# A nanobody against a sigma factor region 4 domain

The nanobody covered a largely helical surface on an Oscillospiraceae protein annotated as containing an RNA polymerase sigma factor 70 region 4 type 2 domain. Along one helix, asparagines and glutamates lay beside exposed hydrophobic residues, with a strongly charged patch nearby. All structures and binding outcomes here came from computation, and none was measured.

Target: MKHTVCIEDTTEQGETPSPEQLLFEQYDQLDRERFVNLLLEGINTCLSEPQRRRLLKYYFEGQTQEEIAQSENVAHQNVAESLWRAKENLRKFFKKAML

Starting nanobody: QVQLVESGGGLVQAGGSLRLSCAASGFTISTNSVHWYRQAPGKEREWVAAISSSGGSTHYADSVKGRFTISRDNAKNTVYLQMNSLKPEDTAVYYCNVLRRVGPYKLALYWGQGTQVTVSS

In silico complex, binder last:
């Protein structure tokens, strides 16, 4: 089964740049391929299972946080916190990979 | 067209071995890290193993460390998952995936159709 999802540029709010903004503003073609491969590796190696599941549903499967909360029978706040923690863990992963 | 096809699944006794294949078409698999996932009935998909695009780095979930080995054969455009010492809890549909850039602002996560592994006690 093929799942193609779009990650659009977003107006940045707060401290986390989008993956697309990092690729366009600062890196050549080699850095672009490295970034994409590192992103999938980070998702799969530095997140808890709930964090990974919810991040994939939200960013790659097009579900809203409320849809995720309803399907998993949890509070919307739990999903929001999982997504926030997943992004923070990915930020730490990228800091280490880029040393 | 970008496609991943898993194969090599089947029915095996506990303690047995299987080798799964993830064959890529429409792109060169050596440019990608490749990841295996599995999904048991009634459960969410879980990550199993990864191999870097260079092939020099591999990672495994704790539940499979020491039993599963991921490798690549870039000449065949294929990644393998060698599964040894299989347990009934390894029963699942196994999927491989890659993440690719498909436009200036677009990433796509490609999955294969899966191959069934059934481990009987």

Numbering runs sequentially along each chain, without an antibody scheme. Initially, CDR1 lay against target N37, E41 and N44, CDR3 covered target V36, L39, L40 and F60, and framework residues reached the charged patch. Each round mutated the baseline, the best nanobody up to that point.

## Round 1: S52D+S53L

S52D+S53L ranked far lower than the starting design. These CDR2 serines had only grazed target E41 and N37, respectively, and the mutant could not be placed reliably. Aspartate may have repelled E41, or leucine may have crowded a polar site; the pair left this unresolved.

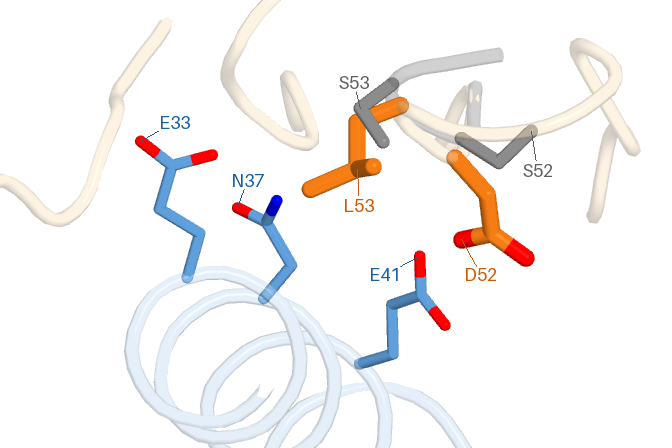
S52D+S53L laid onto the earlier pose near target E33, N37 and E41, with old side chains gray, new ones orange and target residues blue. Only one of the repeated predictions is pictured each time, with dashes for its possible hydrogen bonds; the description keeps to bonds found in a majority of the models.

## Round 2: T31V

T31V left predicted binding essentially unchanged. Valine kept this CDR1 position's backbone hydrogen bond to target N37 and leaned against target E33, while contacts elsewhere with target E41 and D9 lapsed. The threonine hydroxyl seemed dispensable.

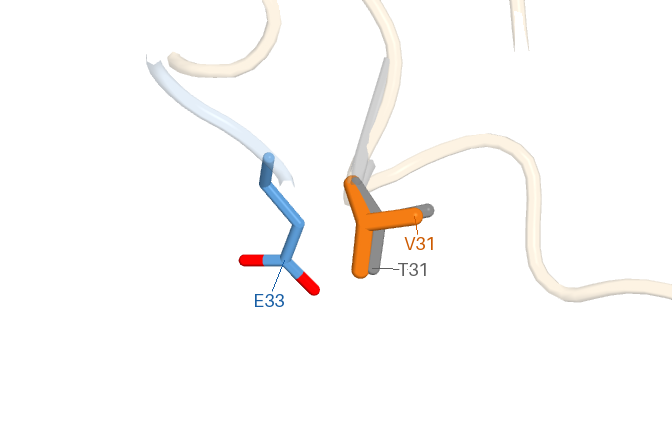
T31V beside target E33.

## Round 3: S33A+H35S

S33A+H35S improved predicted binding and became the baseline. In CDR1, alanine kept the backbone hydrogen bond to target N37, and serine still hydrogen-bonded to target N44, although both gave up packing contacts. Nearby, binder A50 met target N44, binder Y37 packed against target R52, and binder W47 gained a backbone hydrogen bond to target E49. Smaller side chains may have let the helix settle more comfortably, but neither mutation was tested alone.

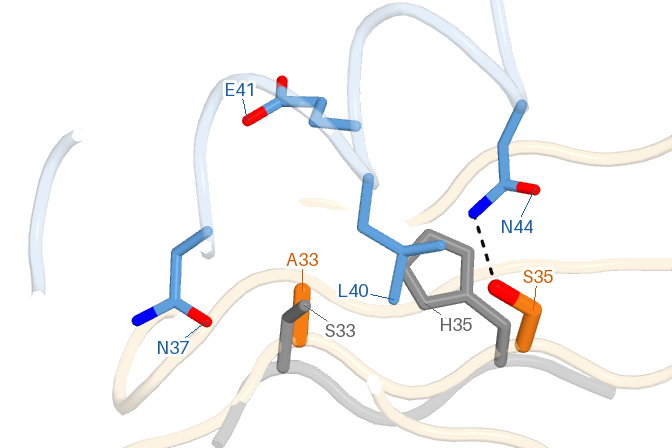
S33A+H35S with target N37, L40, E41 and N44.

## Round 4: L107R

With L107R, predicted affinity decreased. The CDR3 leucine had rested against target P19 and E20. Arginine instead formed salt bridges with target D9 and D28, a backbone hydrogen bond with I7, and contacts with I7, F35 and V36. Those additions did not explain the decline, though holding a charge among hydrophobic residues may have been costly.

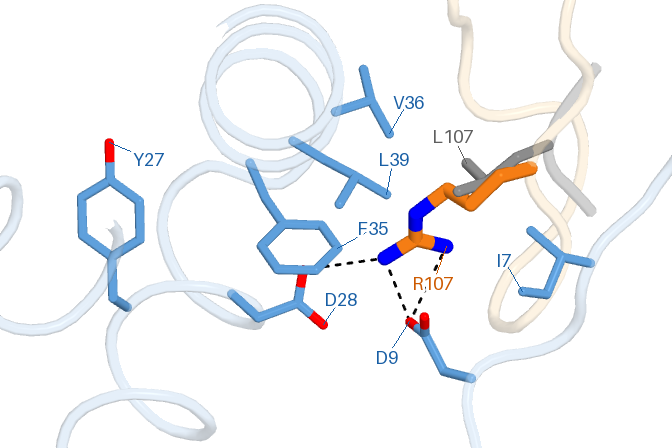
L107R among target I7, D9, Y27, D28, F35, V36 and L39.

## Round 5: Y105L+Y110M

Y105L+Y110M ranked about level with the baseline. In CDR3, Y105 had brushed target E8 and Y27, and leucine was similarly peripheral, near target E20, Y27 and R32. Methionine lost Y110's contact with target K2, while binder A33 and L107 picked up target L40 and F35. Neither ring appeared essential.

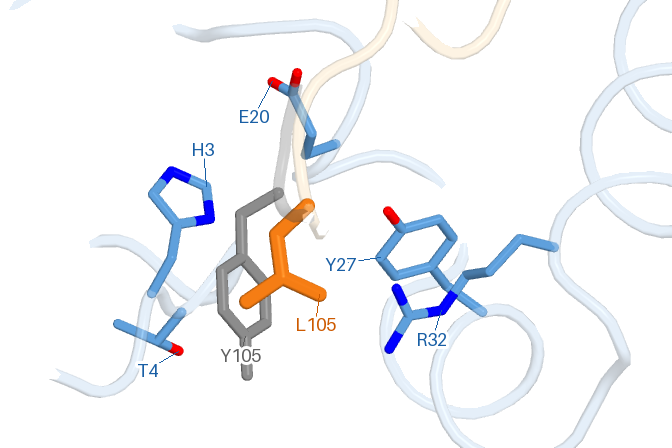
Y105L near target H3, T4, E20, Y27 and R32.

## Round 6: K106G

The predicted effect of K106G was positive, and it was carried forward. The CDR3 lysine had no persistent partner in the baseline, and glycine only skimmed target E20. Binder Y105 now lay against target Y27 and binder A33 against N37, although contacts elsewhere with target E49, N37 and K2 were lost. Glycine's backbone freedom plausibly helped the loop position its neighbors.

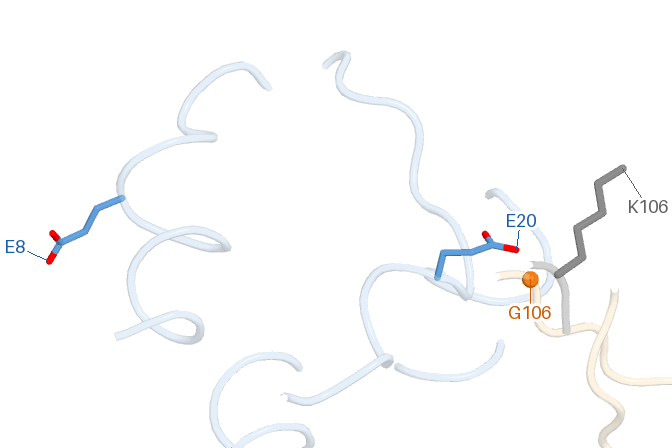
K106G near target E8 and E20.

## Round 7: T31Y+L109W

T31Y+L109W made the nanobody far less likely to bind, by the model. Binder T31 had hydrogen-bonded to target N37 through its backbone, and L109 in CDR3 had touched target F60. With both enlarged, no dependable binding mode emerged. Either ring could have caused crowding.

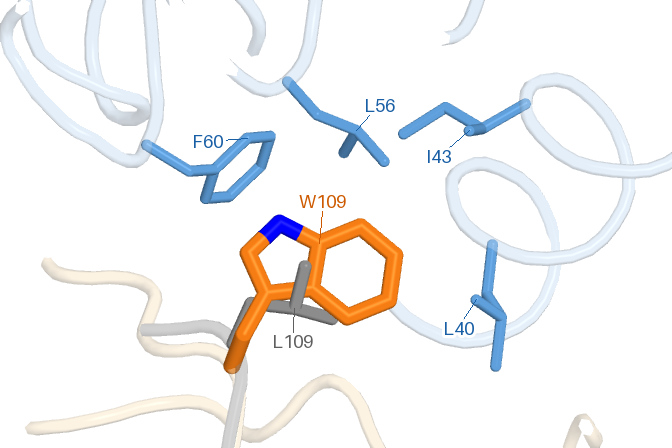
L109W among target L40, I43, L56 and F60.

## Round 8: R101Q+L107F

Predicted affinity hardly moved with R101Q+L107F, both in CDR3. Glutamine stayed against target R32 without arginine's like charge. Leucine had touched target P19 and L23; phenylalanine spread across P19, E20, Y27, F35, V36, L39 and F60, keeping the backbone hydrogen bond to E20. Binder P104 lost its backbone bond to target Y27. The broader hydrophobic contact brought no net benefit in this pairing.

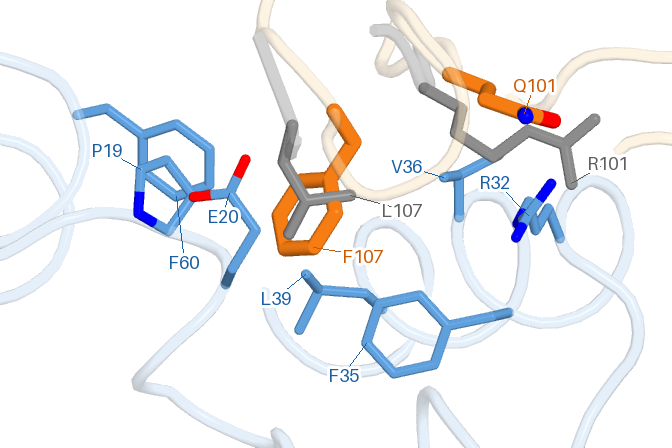
R101Q+L107F with target P19, E20, R32, F35, V36, L39 and F60.

## Round 9: S35Y

S35Y sharply reduced predicted binding. Serine had hydrogen-bonded to target N44, whereas the tyrosine mutant gave no trustworthy complex. Since histidine had also been accommodated here, the longer tyrosine probably exceeded the room beside the helix.

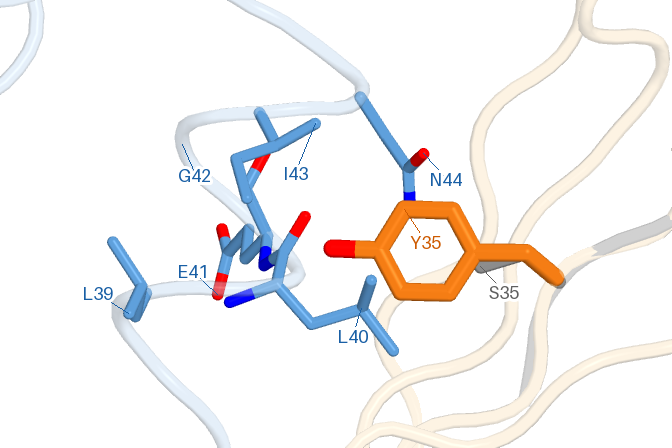
S35Y laid onto the earlier pose beside target L39, L40, E41, G42, I43 and N44.

## Round 10: S52F

S52F ranked higher and became the baseline. Serine had made no lasting contact, but phenylalanine lay across target E41 and T45. Binder N32 gained a hydrogen bond to target N37, A33 met target E41, and W47 recovered its backbone bond to target E49. The ring probably filled unused space over the nonpolar parts of E41 and T45, steadying the neighboring contacts.

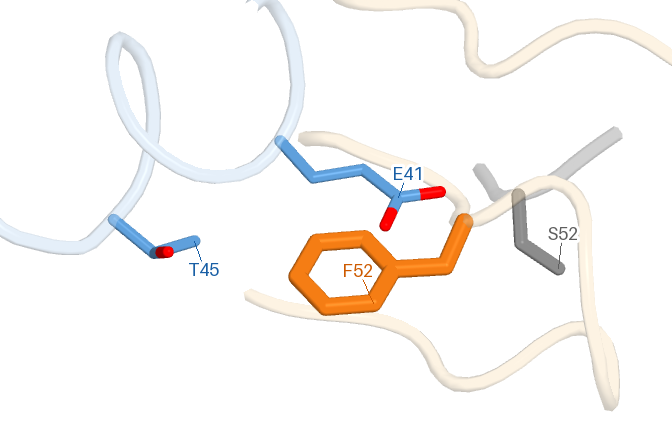
S52F against target E41 and T45.

## Round 11: N32T

N32T had no appreciable predicted effect. Threonine lost this CDR1 position's hydrogen bond to target N37 and only brushed E33 and N37. A new salt bridge between binder R100 and target E33 may have compensated.

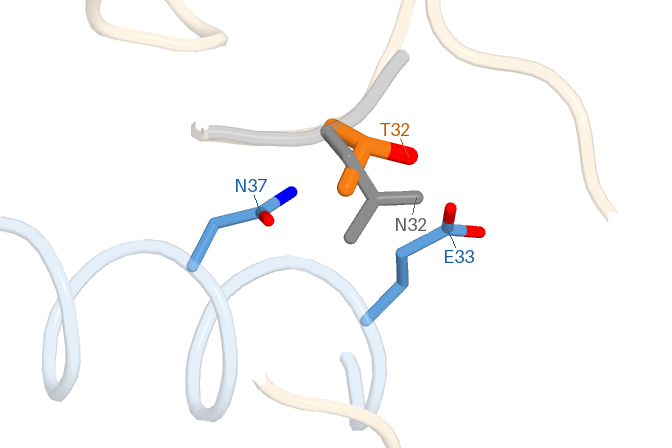
N32T near target E33 and N37.

## Round 12: S54N

After S54N, predicted binding stayed much the same. The CDR2 serine had been at the fringe of target E41, and asparagine found no regular partner, consistent with a position outside the working interface.

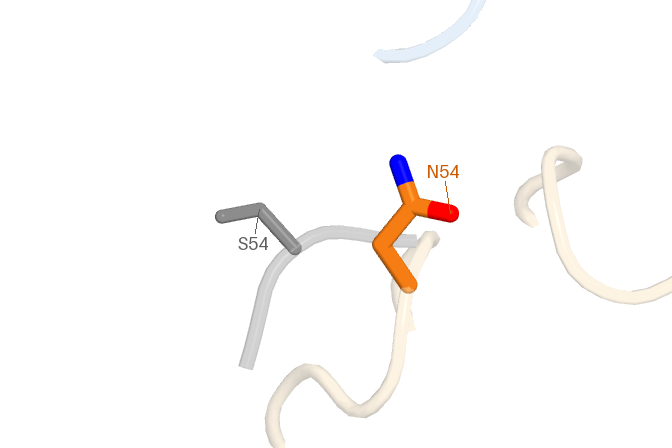
S54N, with no target residue close enough to be drawn.

## Round 13: S53K

Predicted affinity fell steeply with S53K. In this baseline, the CDR2 serine hydrogen-bonded to target N37 and E41, and its backbone also bonded to E41. Lysine made only glancing contact with them, despite its charge complementing the glutamate. Binder N32 and Y37 also lost their hydrogen bonds to target N37 and N44. The site seemed to need a short hydroxyl side chain more than a positive charge.

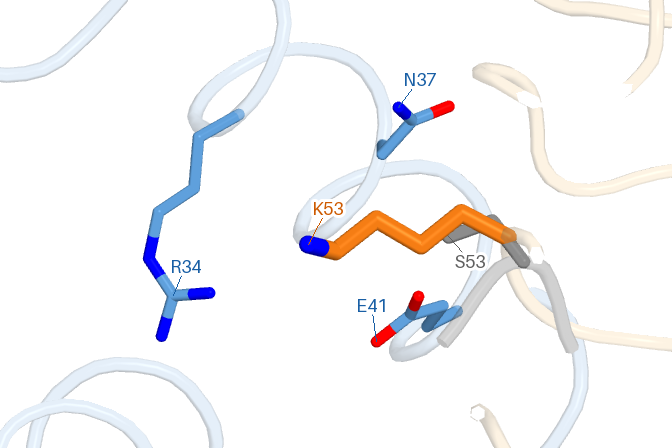
S53K near target R34, N37 and E41.

## Round 14: F52M+S53T

F52M+S53T ranked far below the baseline. Methionine retained target E41 but lost T45, while threonine touched target N37 without any of serine's hydrogen bonds. Binder N32 also lost its bond to N37. Threonine's extra methyl may have misaligned the hydroxyl, but its effect could not be separated from removal of the ring.

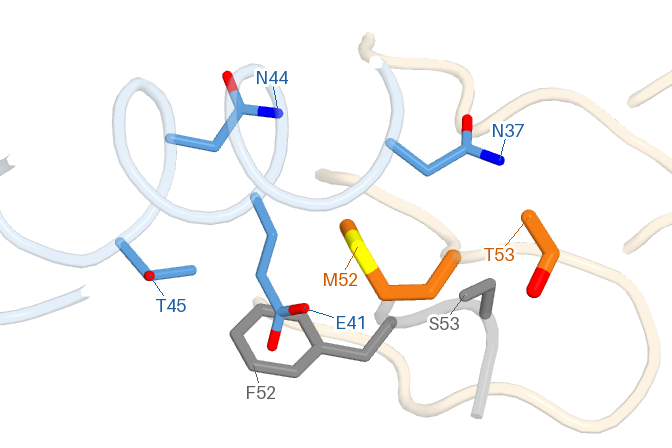
F52M+S53T with target N37, E41, N44 and T45.

## Round 15: T31S

Predicted binding was about unchanged by T31S. Serine preserved the backbone hydrogen bond to target N37 and added a hydrogen bond to target E33, while binder Y105 lost contact with target Y27. As with valine, the backbone appeared to matter more than the choice of small side chain.

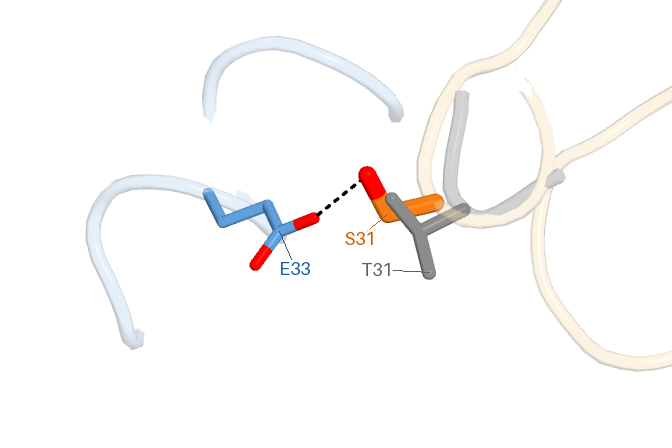
T31S beside target E33.

## Round 16: A33W

The predicted effect of A33W was strongly negative. Alanine had fitted against target L40 and E41, with its backbone bonded to N37. Tryptophan kept only L40, and the nanobody shifted. Binder T31 and N32 lost their bonds to target N37, and F52 came off target E41. The indole was apparently too large for a space that accepted serine or alanine.

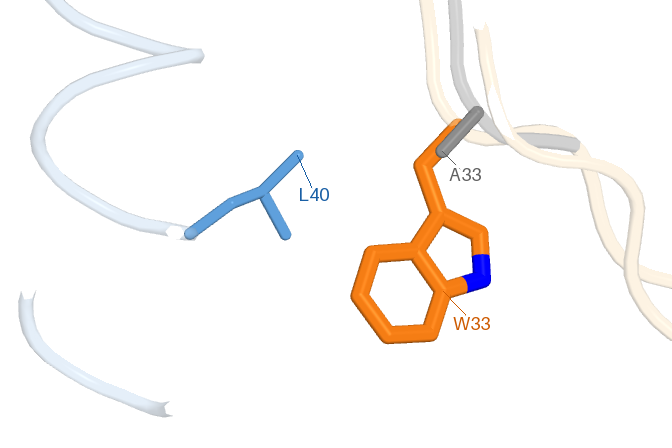
A33W beside target L40, with the old binder laid onto the new pose.

## The final design

The best design was the baseline from round 10, carrying S33A+H35S+S52F+K106G. It ranked far higher than the start, and its interface was predicted with confidence.

Final nanobody: QVQLVESGGGLVQAGGSLRLSCAASGFTISTNAVSWYRQAPGKEREWVAAIFSSGGSTHYADSVKGRFTISRDNAKNTVYLQMNSLKPEDTAVYYCNVLRRVGPYGLALYWGQGTQVTVSS

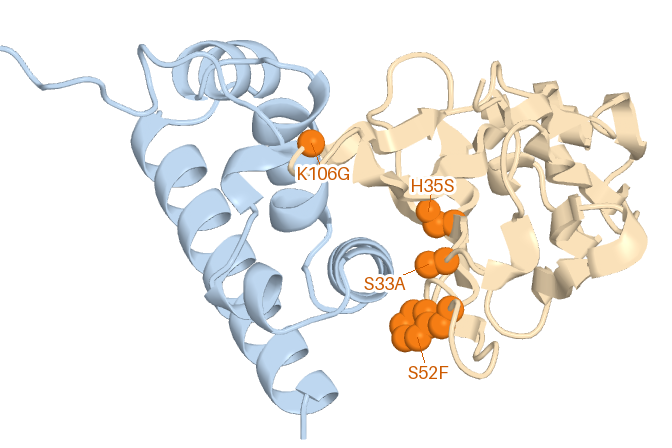
The whole final complex, with the target pale blue, the binder pale orange and side chains that differ from the start as orange spheres.

## What the target wanted from a binder

The predictions favored a close fit along target N37, L40, E41 and N44. That meant small side chains at binder 33 and 35, backbone hydrogen bonds from 31 and 33 to N37, serine at 53 bonding to N37 and E41, and phenylalanine at 52 covering E41 and T45.

In CDR3, they favored glycine at 106, while leucines at 99, 107 and 109 covered the target's hydrophobic residues. Framework Y37 and W47 met target N44 and R52, and binder E44 and R45 formed salt bridges with target K57 and E61. These framework residues and L99 were never varied, so their importance remained untested.

Binder positions 31, 32 and 54 tolerated modest substitutions. The predictions disfavored tryptophan at 33, tyrosine at 35, lysine at 53 and arginine at 107, along with the pairs S52D+S53L, F52M+S53T and T31Y+L109W. Extra contacts alone did not ensure better predicted binding, and every design that replaced binder S53 ranked far lower.